The target is an Htaa domain-containing protein from Streptomyces, and the sequence shown may be one domain of it.

Target sequence: MDAPVRGAWLRAGISRDGGPLVETGHVVWLQSGTLYADSRGFAGRTSYDGDQVTFHHDVGTPGHDVGTLRSEGTRMIETGTNLDGSTFMEVWTPLSAGDGPDGSWSVAGTQTVRVGSHVVHVDAAGGAHFDLTGTMMADVDAAALNEDAYSAAVRGHLFASITGLGVDGY

Starting minibinder, the first parent sequence: SFREAVERYVARLREALDSPDVEVHALPVRKVNGQLRAEVYVLEGGRIFRFLLYDNEGRMSIHVKELDAAERAEALAKIR

Structure prediction before any mutation:
Amino acid sequence: MDAPVRGAWLRAGISRDGGPLVETGHVVWLQSGTLYADSRGFAGRTSYDGDQVTFHHDVGTPGHDVGTLRSEGTRMIETGTNLDGSTFMEVWTPLSAGDGPDGSWSVAGTQTVRVGSHVVHVDAAGGAHFDLTGTMMADVDAAALNEDAYSAAVRGHLFASITGLGVDGY
Amino acid sequence: SFREAVERYVARLREALDSPDVEVHALPVRKVNGQLRAEVYVLEGGRIFRFLLYDNEGRMSIHVKELDAAERAEALAKIR
Repeated sequence: MDAPVRGAWLRAGISRDGGPLVETGHVVWLQSGTLYADSRGFAGRTSYDGDQVTFHHDVGTPGHDVGTLRSEGTRMIETGTNLDGSTFMEVWTPLSAGDGPDGSWSVAGTQTVRVGSHVVHVDAAGGAHFDLTGTMMADVDAAALNEDAYSAAVRGHLFASITGLGVDGY
Repeated sequence: SFREAVERYVARLREALDSPDVEVHALPVRKVNGQLRAEVYVLEGGRIFRFLLYDNEGRMSIHVKELDAAERAEALAKIR
């Protein structure tokens, strides 16, 4: 049984096969308990064996990722080897999220994780990071008081099912 | 292509948000630091929400944020 973790992480970059550290996108990993969501479009459970973590892809892109985590100041360094034998190093920086509220919600084919002022929602089509500022925070907070409506509030208002719009690969 | 995916996403977004009080403004896809990106702005009752759409190895990643006052002014200049 792995220890629960809490985190809101923005990827600062990825290095492949010892190459340069590069970031060209917006990659956010949220962790609440044993559940996580990644804005690249996969989510699921994590399991730990010491400093080795397995990200199970229960939702979204199939598979799993295995990495070794270490702290470096406030940064988290994830290293590992892909299925094709290539290596990677991802550098994660903490996002300011506040003390909560936090949560994780799974419905067949989707998973949503909230860590304070951040939400990541994943479905078969991809992932979306919601940076809860302004009026979005109030909408999500009201929905959190009614667990049945939480996913609907995040997905159902102005921004309903946006990540579920069925964007096939290109 | 990513461009086609953005077009489909924006079309579905416009359909989902079809209201006289809502405007959806999609800027052309552009390349930023070697990666294709699209910006979509949704205007509702003086509020502006920015959707940044990223090409993530054949899947779309999205960053959604409600803009503050300075960000709204910048966005309005872009979408005119």

Every structure and every binding effect described here was computed; nothing was measured in a laboratory.

The first mutant carried R37T, on the binder's third strand. Arg37 had made only slight contact with the target's Thr24. The mutation was predicted to weaken binding sharply, so the parent sequence stayed as it was. The model gave no dependable placement for the mutant, so there were no new contacts to read. Threonine is shorter and uncharged, but the little that Arg37 touched does not explain so large a drop.

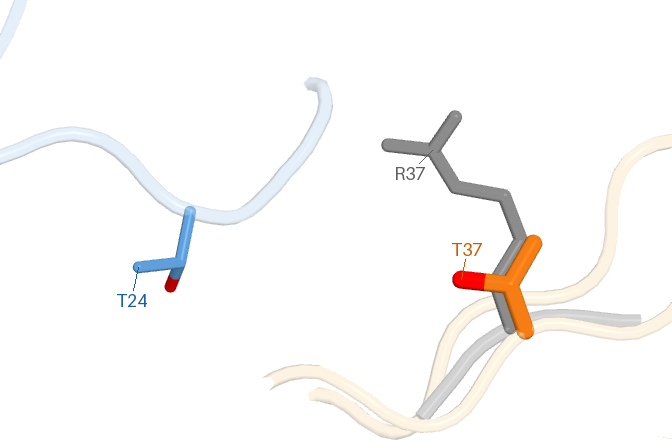
Close-up of R37T beside the target's Thr24, with the old side chain in gray, the new one in orange and the target's residues in blue. Each close-up shows one of several predicted models, with close polar atoms joined by dashes; some don't hold up in repeat predictions, and the text doesn't count them.

The next mutant, F51L/V64I, changed two strand residues. Phe51 had packed against the target's Ile162. Val64 had lain against the target's Phe130, while its backbone paired with His129 and Asp131. The double mutant was more likely to bind, by the model, and became the new parent sequence. Leu51 held no lasting contact, but Ile64 kept the old ones and added the target's Leu158. Isoleucine's extra bulk probably suited this greasy surface, though the two mutations were not separated.

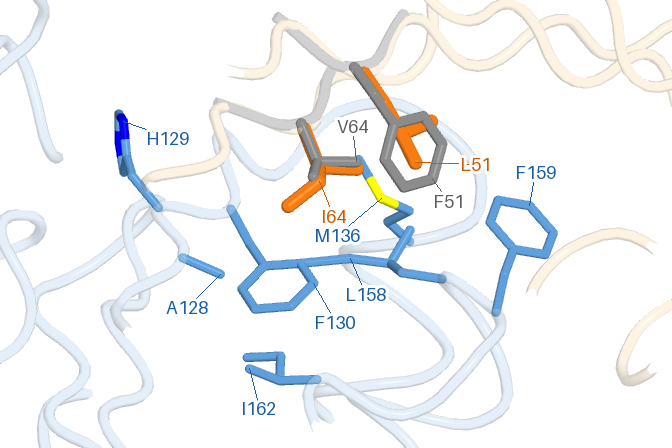
Close-up of V64I and F51L near the target's Phe130, Leu158, Phe159 and Ile162.

R8E/D55E followed. Arg8, on the first helix, had barely met the target's Tyr170, whereas Asp55, on the fourth strand, had hydrogen-bonded to that tyrosine and packed on it. Predicted affinity stayed about level, and the parent sequence was kept. Neither glutamate held a steady contact, and the backbone hydrogen bond from the binder's Arg59 to Tyr170 was also lost. Those losses would suggest a penalty, so the contacts do not explain the even result.

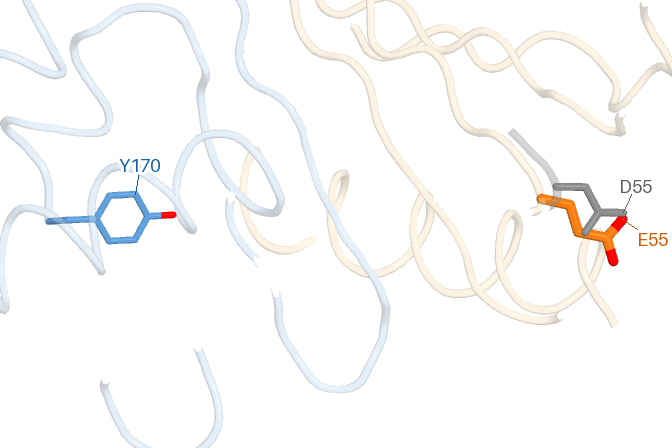
Close-up of D55E beside the target's Tyr170.

H63Y came alone, on the fifth strand, where His63 had packed between the target's His26 and His129. This mutation was predicted to strengthen binding, and Tyr63 passed into the parent sequence. The tyrosine still packed on both histidines, and it also packed on the target's Asp131 and hydrogen-bonded to it. A larger aromatic ring with a hydroxyl probably served this mixed aromatic and acidic spot better.

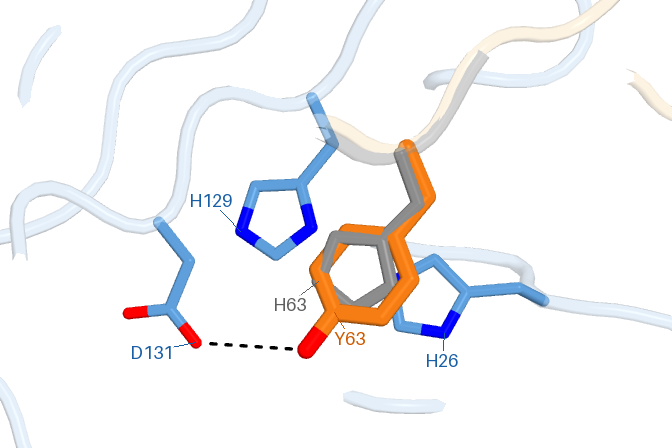
Close-up of H63Y among the target's His26, His129 and Asp131.

The mutant S61Y/K65S altered the same strand on either side of Tyr63. Ser61 had hydrogen-bonded to the backbone of the target's Ser39, and Lys65 had packed on the target's Asp131 and Thr133. The pair was computed to be strongly unfavorable, and the parent sequence was unchanged. The model settled on no reliable pose. Tyrosine may have been too big for serine's place, and the lysine's positive charge near Asp131 was lost; the trial cannot say which mattered.

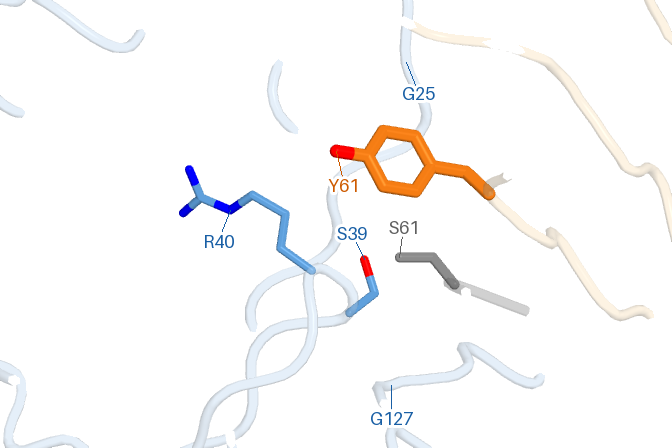
Close-up of S61Y near the target's Gly25, Ser39, Arg40 and Gly127.

L51M/S61Q came next. In the parent sequence Leu51 now packed on the target's Ile162, and Ser61 kept its hydrogen bond to the backbone of Ser39. The double mutant was much less likely to bind, by the model, and was dropped. Met51 still packed on Ile162. Gln61 hydrogen-bonded to the backbone of the target's His26 and packed on Ser39, but the binder's Asn56, Arg59 and Ile64 each lost a contact. The longer glutamine may have disturbed its neighbors, though L51M could have contributed.

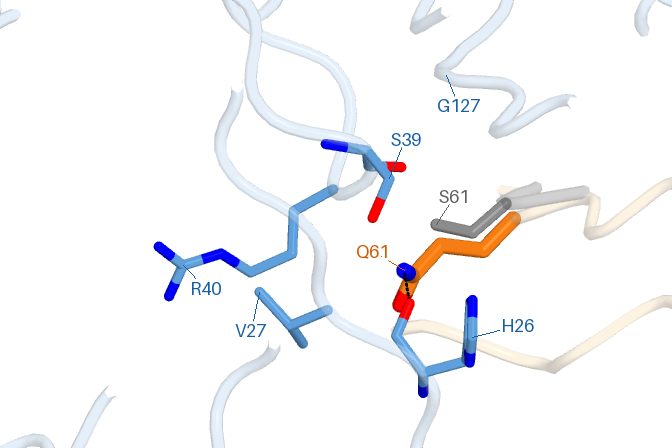
Close-up of S61Q near the target's His26, Ser39, Arg40 and Gly127.

In S61Q/K65Q, the same serine changed together with Lys65, which still packed on the target's Asp131 and Thr133. Predicted affinity fell steeply, leaving the parent sequence in place. Gln61 hydrogen-bonded to Ser39 and to the backbone of His26, yet Gln65 made only faint contacts and Ile64 lost its packing on the target's Ala128 and Ile162. Swapping a charged lysine for a neutral glutamine beside Asp131 probably did not help, but the two effects remained entangled.

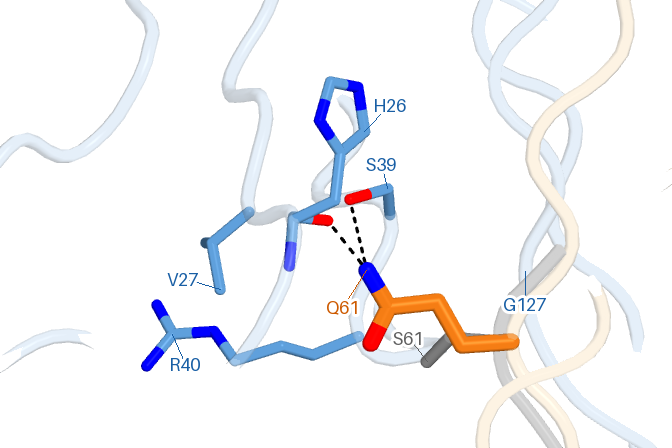
Close-up of S61Q, from the mutant that also carried K65Q, near the target's His26, Ser39 and Arg40.

Y9F/Q35N paired a helix residue with one on the third strand. Tyr9 had packed on the target's Leu165 and hydrogen-bonded to the backbone of Ile162; Gln35 had packed on the target's Thr24. The mutant was predicted to stabilize the complex and became the parent sequence. Phe9 kept its packing without the hydrogen bond, while Asn35 kept its own and gained a hydrogen bond to the backbone of Thr24. Phenylalanine's lack of a hydroxyl may have suited the greasy Leu165, but credit cannot be divided between the two mutations.

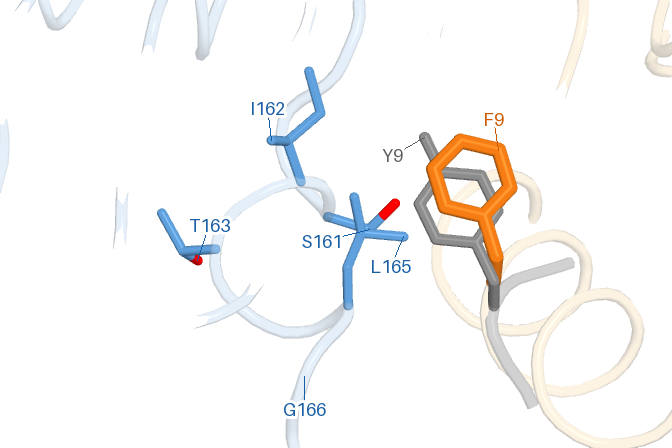
Close-up of Y9F near the target's Ile162, Leu165 and Gly166.

F49R was tried alone on the fourth strand, where Phe49 had packed on the target's Met136 and Leu158. The mutation was computed to be neither favorable nor unfavorable, so Phe49 remained. Arg49 still packed on both residues, added a hydrogen bond to the target's Thr135 and formed a salt bridge with Asp139. One plausible reading is that the new charge pairing merely made up for the lost aromatic surface.

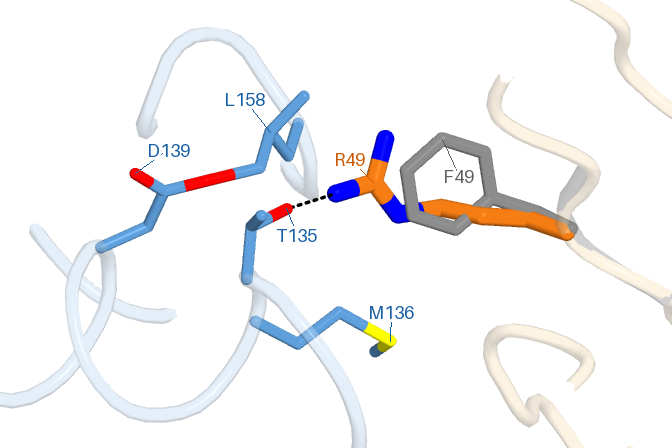
Close-up of F49R near the target's Thr135, Met136, Asp139 and Leu158.

F9M/I64E touched two positions that had already changed. Phe9 had packed on the target's Leu165, and Ile64 on Phe130 and Phe159. Together the mutations were predicted to weaken binding, and the parent sequence held. Met9 moved its packing to the target's Val167. Glu64 kept its backbone pairing and still touched hydrophobic residues, but a negative charge is a poor match for such a surface, a likely though unproven cause.

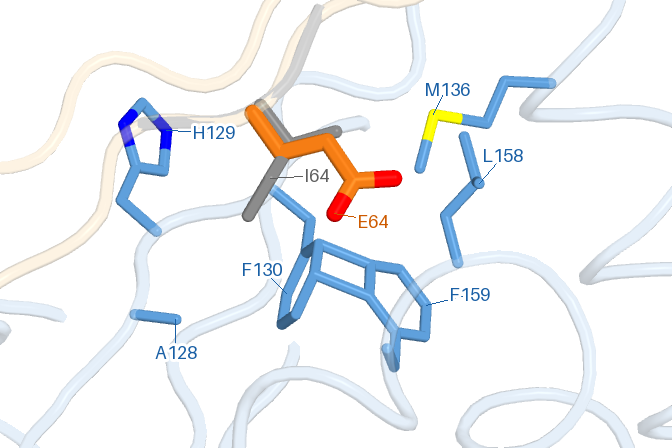
Close-up of I64E among the target's Phe130, Met136, Leu158 and Phe159.

S61P/I62F altered neighbors on the fifth strand. Ser61 had its hydrogen bond to the backbone of Ser39, and Ile62 packed on the target's Ala128 while its backbone paired with Gly127 and His129. The double mutant was less likely to bind, by the model, and the parent sequence stood. Phe62 kept those contacts and added the target's Ile162, but Pro61 made only passing ones. Proline's side chain cannot hydrogen-bond, which may be part of the cost.

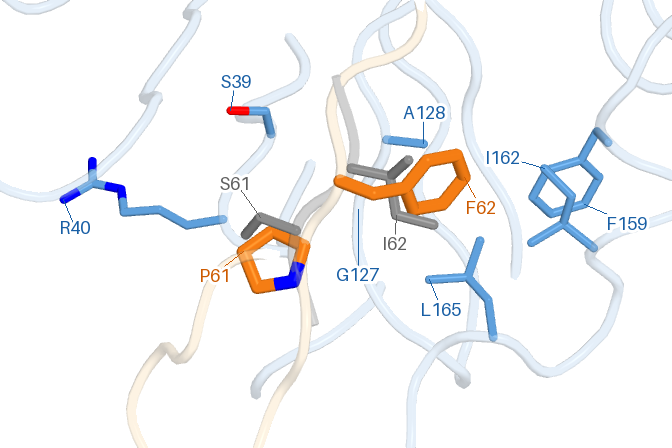
Close-up of I62F and S61P near the target's Ser39, Gly127, Ala128 and Ile162.

N35S/M60F joined the third and fifth strands. Asn35 had packed on the target's Thr24 and hydrogen-bonded to its backbone; Met60 had only grazed the target around Ala125 to Gly127 and Tyr170. The mutant was predicted to destabilize the complex, and neither mutation was kept. Ser35 hydrogen-bonded to Thr24 but no longer packed on it. Phe60 packed on the target's Val167 and Tyr170, and its backbone paired with Gly127. These added contacts do not explain the decline.

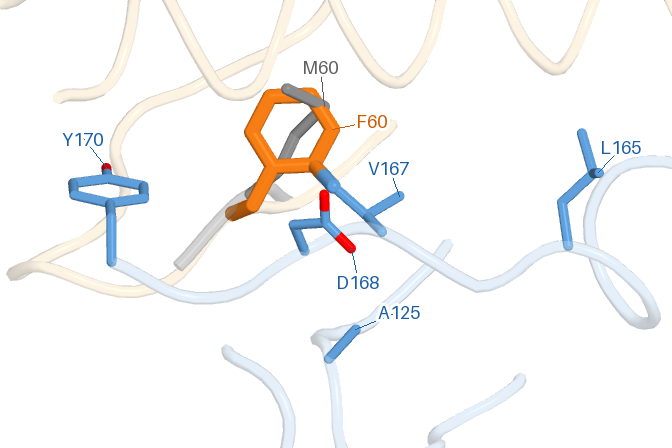
Close-up of M60F near the target's Ala125, Val167 and Tyr170.

In F2T/Y63L, two aromatic residues were replaced. Phe2, on the helix, had packed on the target's Tyr170, and Tyr63 held His26, His129 and Asp131. The combination was computed to be highly unfavorable, so both aromatics stayed in the parent sequence. Thr2 found no steady contact, and Leu63 kept the two histidines but lost Asp131. The loss of aromatic surface, and of the tyrosine's hydroxyl, probably hurt, in unknown shares.

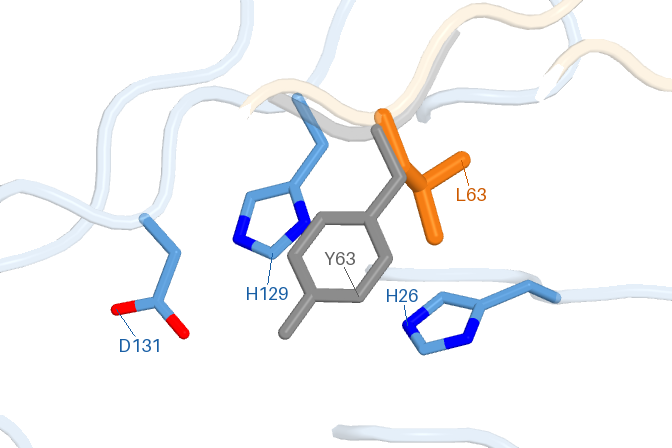
Close-up of Y63L near the target's His26, His129 and Asp131.

S61Q/Y63H put glutamine at 61 again and returned position 63 to histidine. Ser61 had bonded to the backbone of Ser39, and Tyr63 had packed on His26, His129 and Asp131 and hydrogen-bonded to Asp131. Predicted binding weakened greatly, and the parent sequence was retained. Gln61 hydrogen-bonded to the backbone of His26 and packed on the target's Arg40, while His63 lost Asp131 altogether. That loss may account for some of the drop, but not a known share.

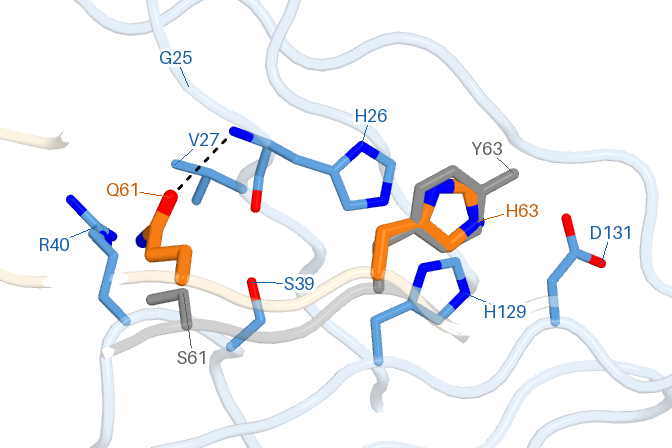
Close-up of Y63H and S61Q near the target's His26, Ser39, Arg40, His129 and Asp131.

M60I/Y63H tested histidine at 63 with a different partner. Met60 had made slight contacts, and Tyr63 those just described. The mutant was less likely to bind, by the model, and was not carried forward. Ile60 packed on the target's Val167. His63 kept the two histidines and a hydrogen bond to Asp131 but no longer packed on Asp131. Histidine's smaller ring may have covered the site less well, though M60I could also have mattered.

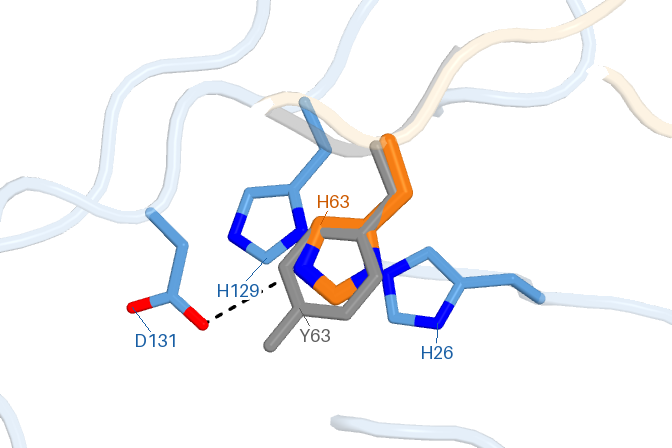
Close-up of Y63H near the target's His26, His129 and Asp131.

I62Y stood alone. Ile62 had packed on the target's Ala128, with its backbone paired to Gly127 and His129. Predicted affinity barely moved, so isoleucine stayed in the parent sequence. Tyr62 preserved all of these contacts. Elsewhere, the binder's Arg47 gained a hydrogen bond to the target's His157, while Arg59 lost one to Thr61 and Ser61 lost its bond to the backbone of Ser39. Gains and losses may simply have balanced.

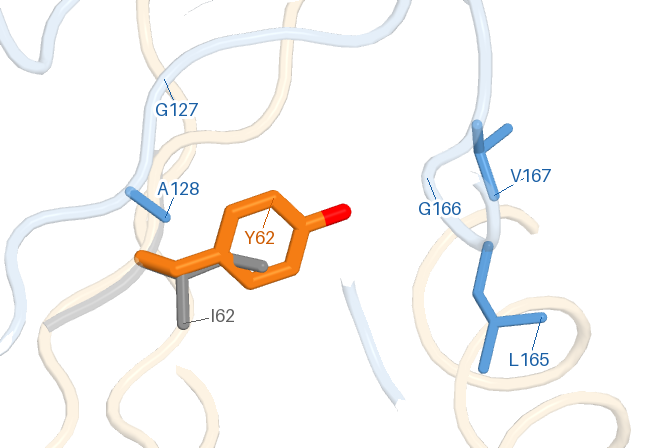
Close-up of I62Y near the target's Gly127, Ala128 and Leu165.

The best design overall was therefore the parent sequence carrying F51L, V64I, H63Y, Y9F and Q35N, with a predicted affinity far above that of the starting design.

Best design: SFREAVERFVARLREALDSPDVEVHALPVRKVNGNLRAEVYVLEGGRIFRLLLYDNEGRMSIYIKELDAAERAEALAKIR

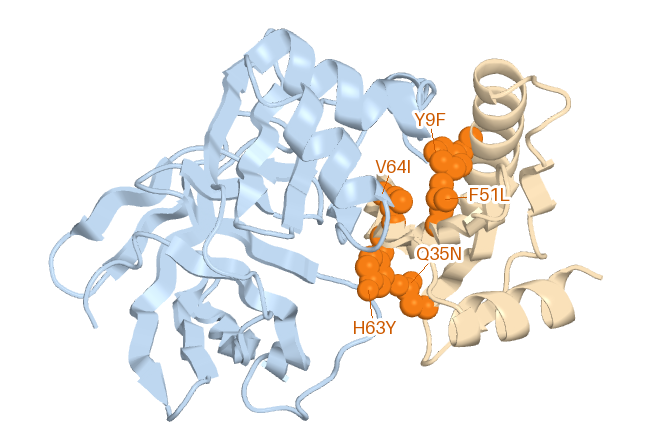
The whole final complex, with the target in pale blue, the binder in pale orange and the side chains that differ from the start as orange spheres.

For this target, the predictions favor a binder whose fifth strand, residues 61 to 66, pairs with the target's strand around Gly127 to Asp131. Position 63 is the clearest lesson: tyrosine beat histidine when tested alone, and every mutant that removed it fared worse, though always with a second mutation. It calls for an aromatic side chain that can also hydrogen-bond near Asp131.

Position 61 favors a small, polar serine. Glutamine, tyrosine and proline all appeared in poorer mutants, though never alone. The serine's bond to Ser39 cannot be the whole story, because I62Y lost it at no predicted cost. Position 64 favors a hydrophobic side chain such as isoleucine over glutamate, and position 65 seems better with lysine near Asp131; both lessons come from combined mutations.

On the helix, Phe2 and Phe9 supply aromatic surface for Tyr170 and Leu165, and asparagine at 35 suits Thr24, again with the evidence shared between mutations. Positions 49 and 62 look more tolerant, since F49R and I62Y changed little. Arg37 is best left alone, even though its contacts do not show why.

What to avoid, by these predictions, is bulk at 61, negative charge at 64 and the loss of tyrosine at 63. New contacts alone are also a weak guide: M60F and F49R both gained some without any predicted benefit.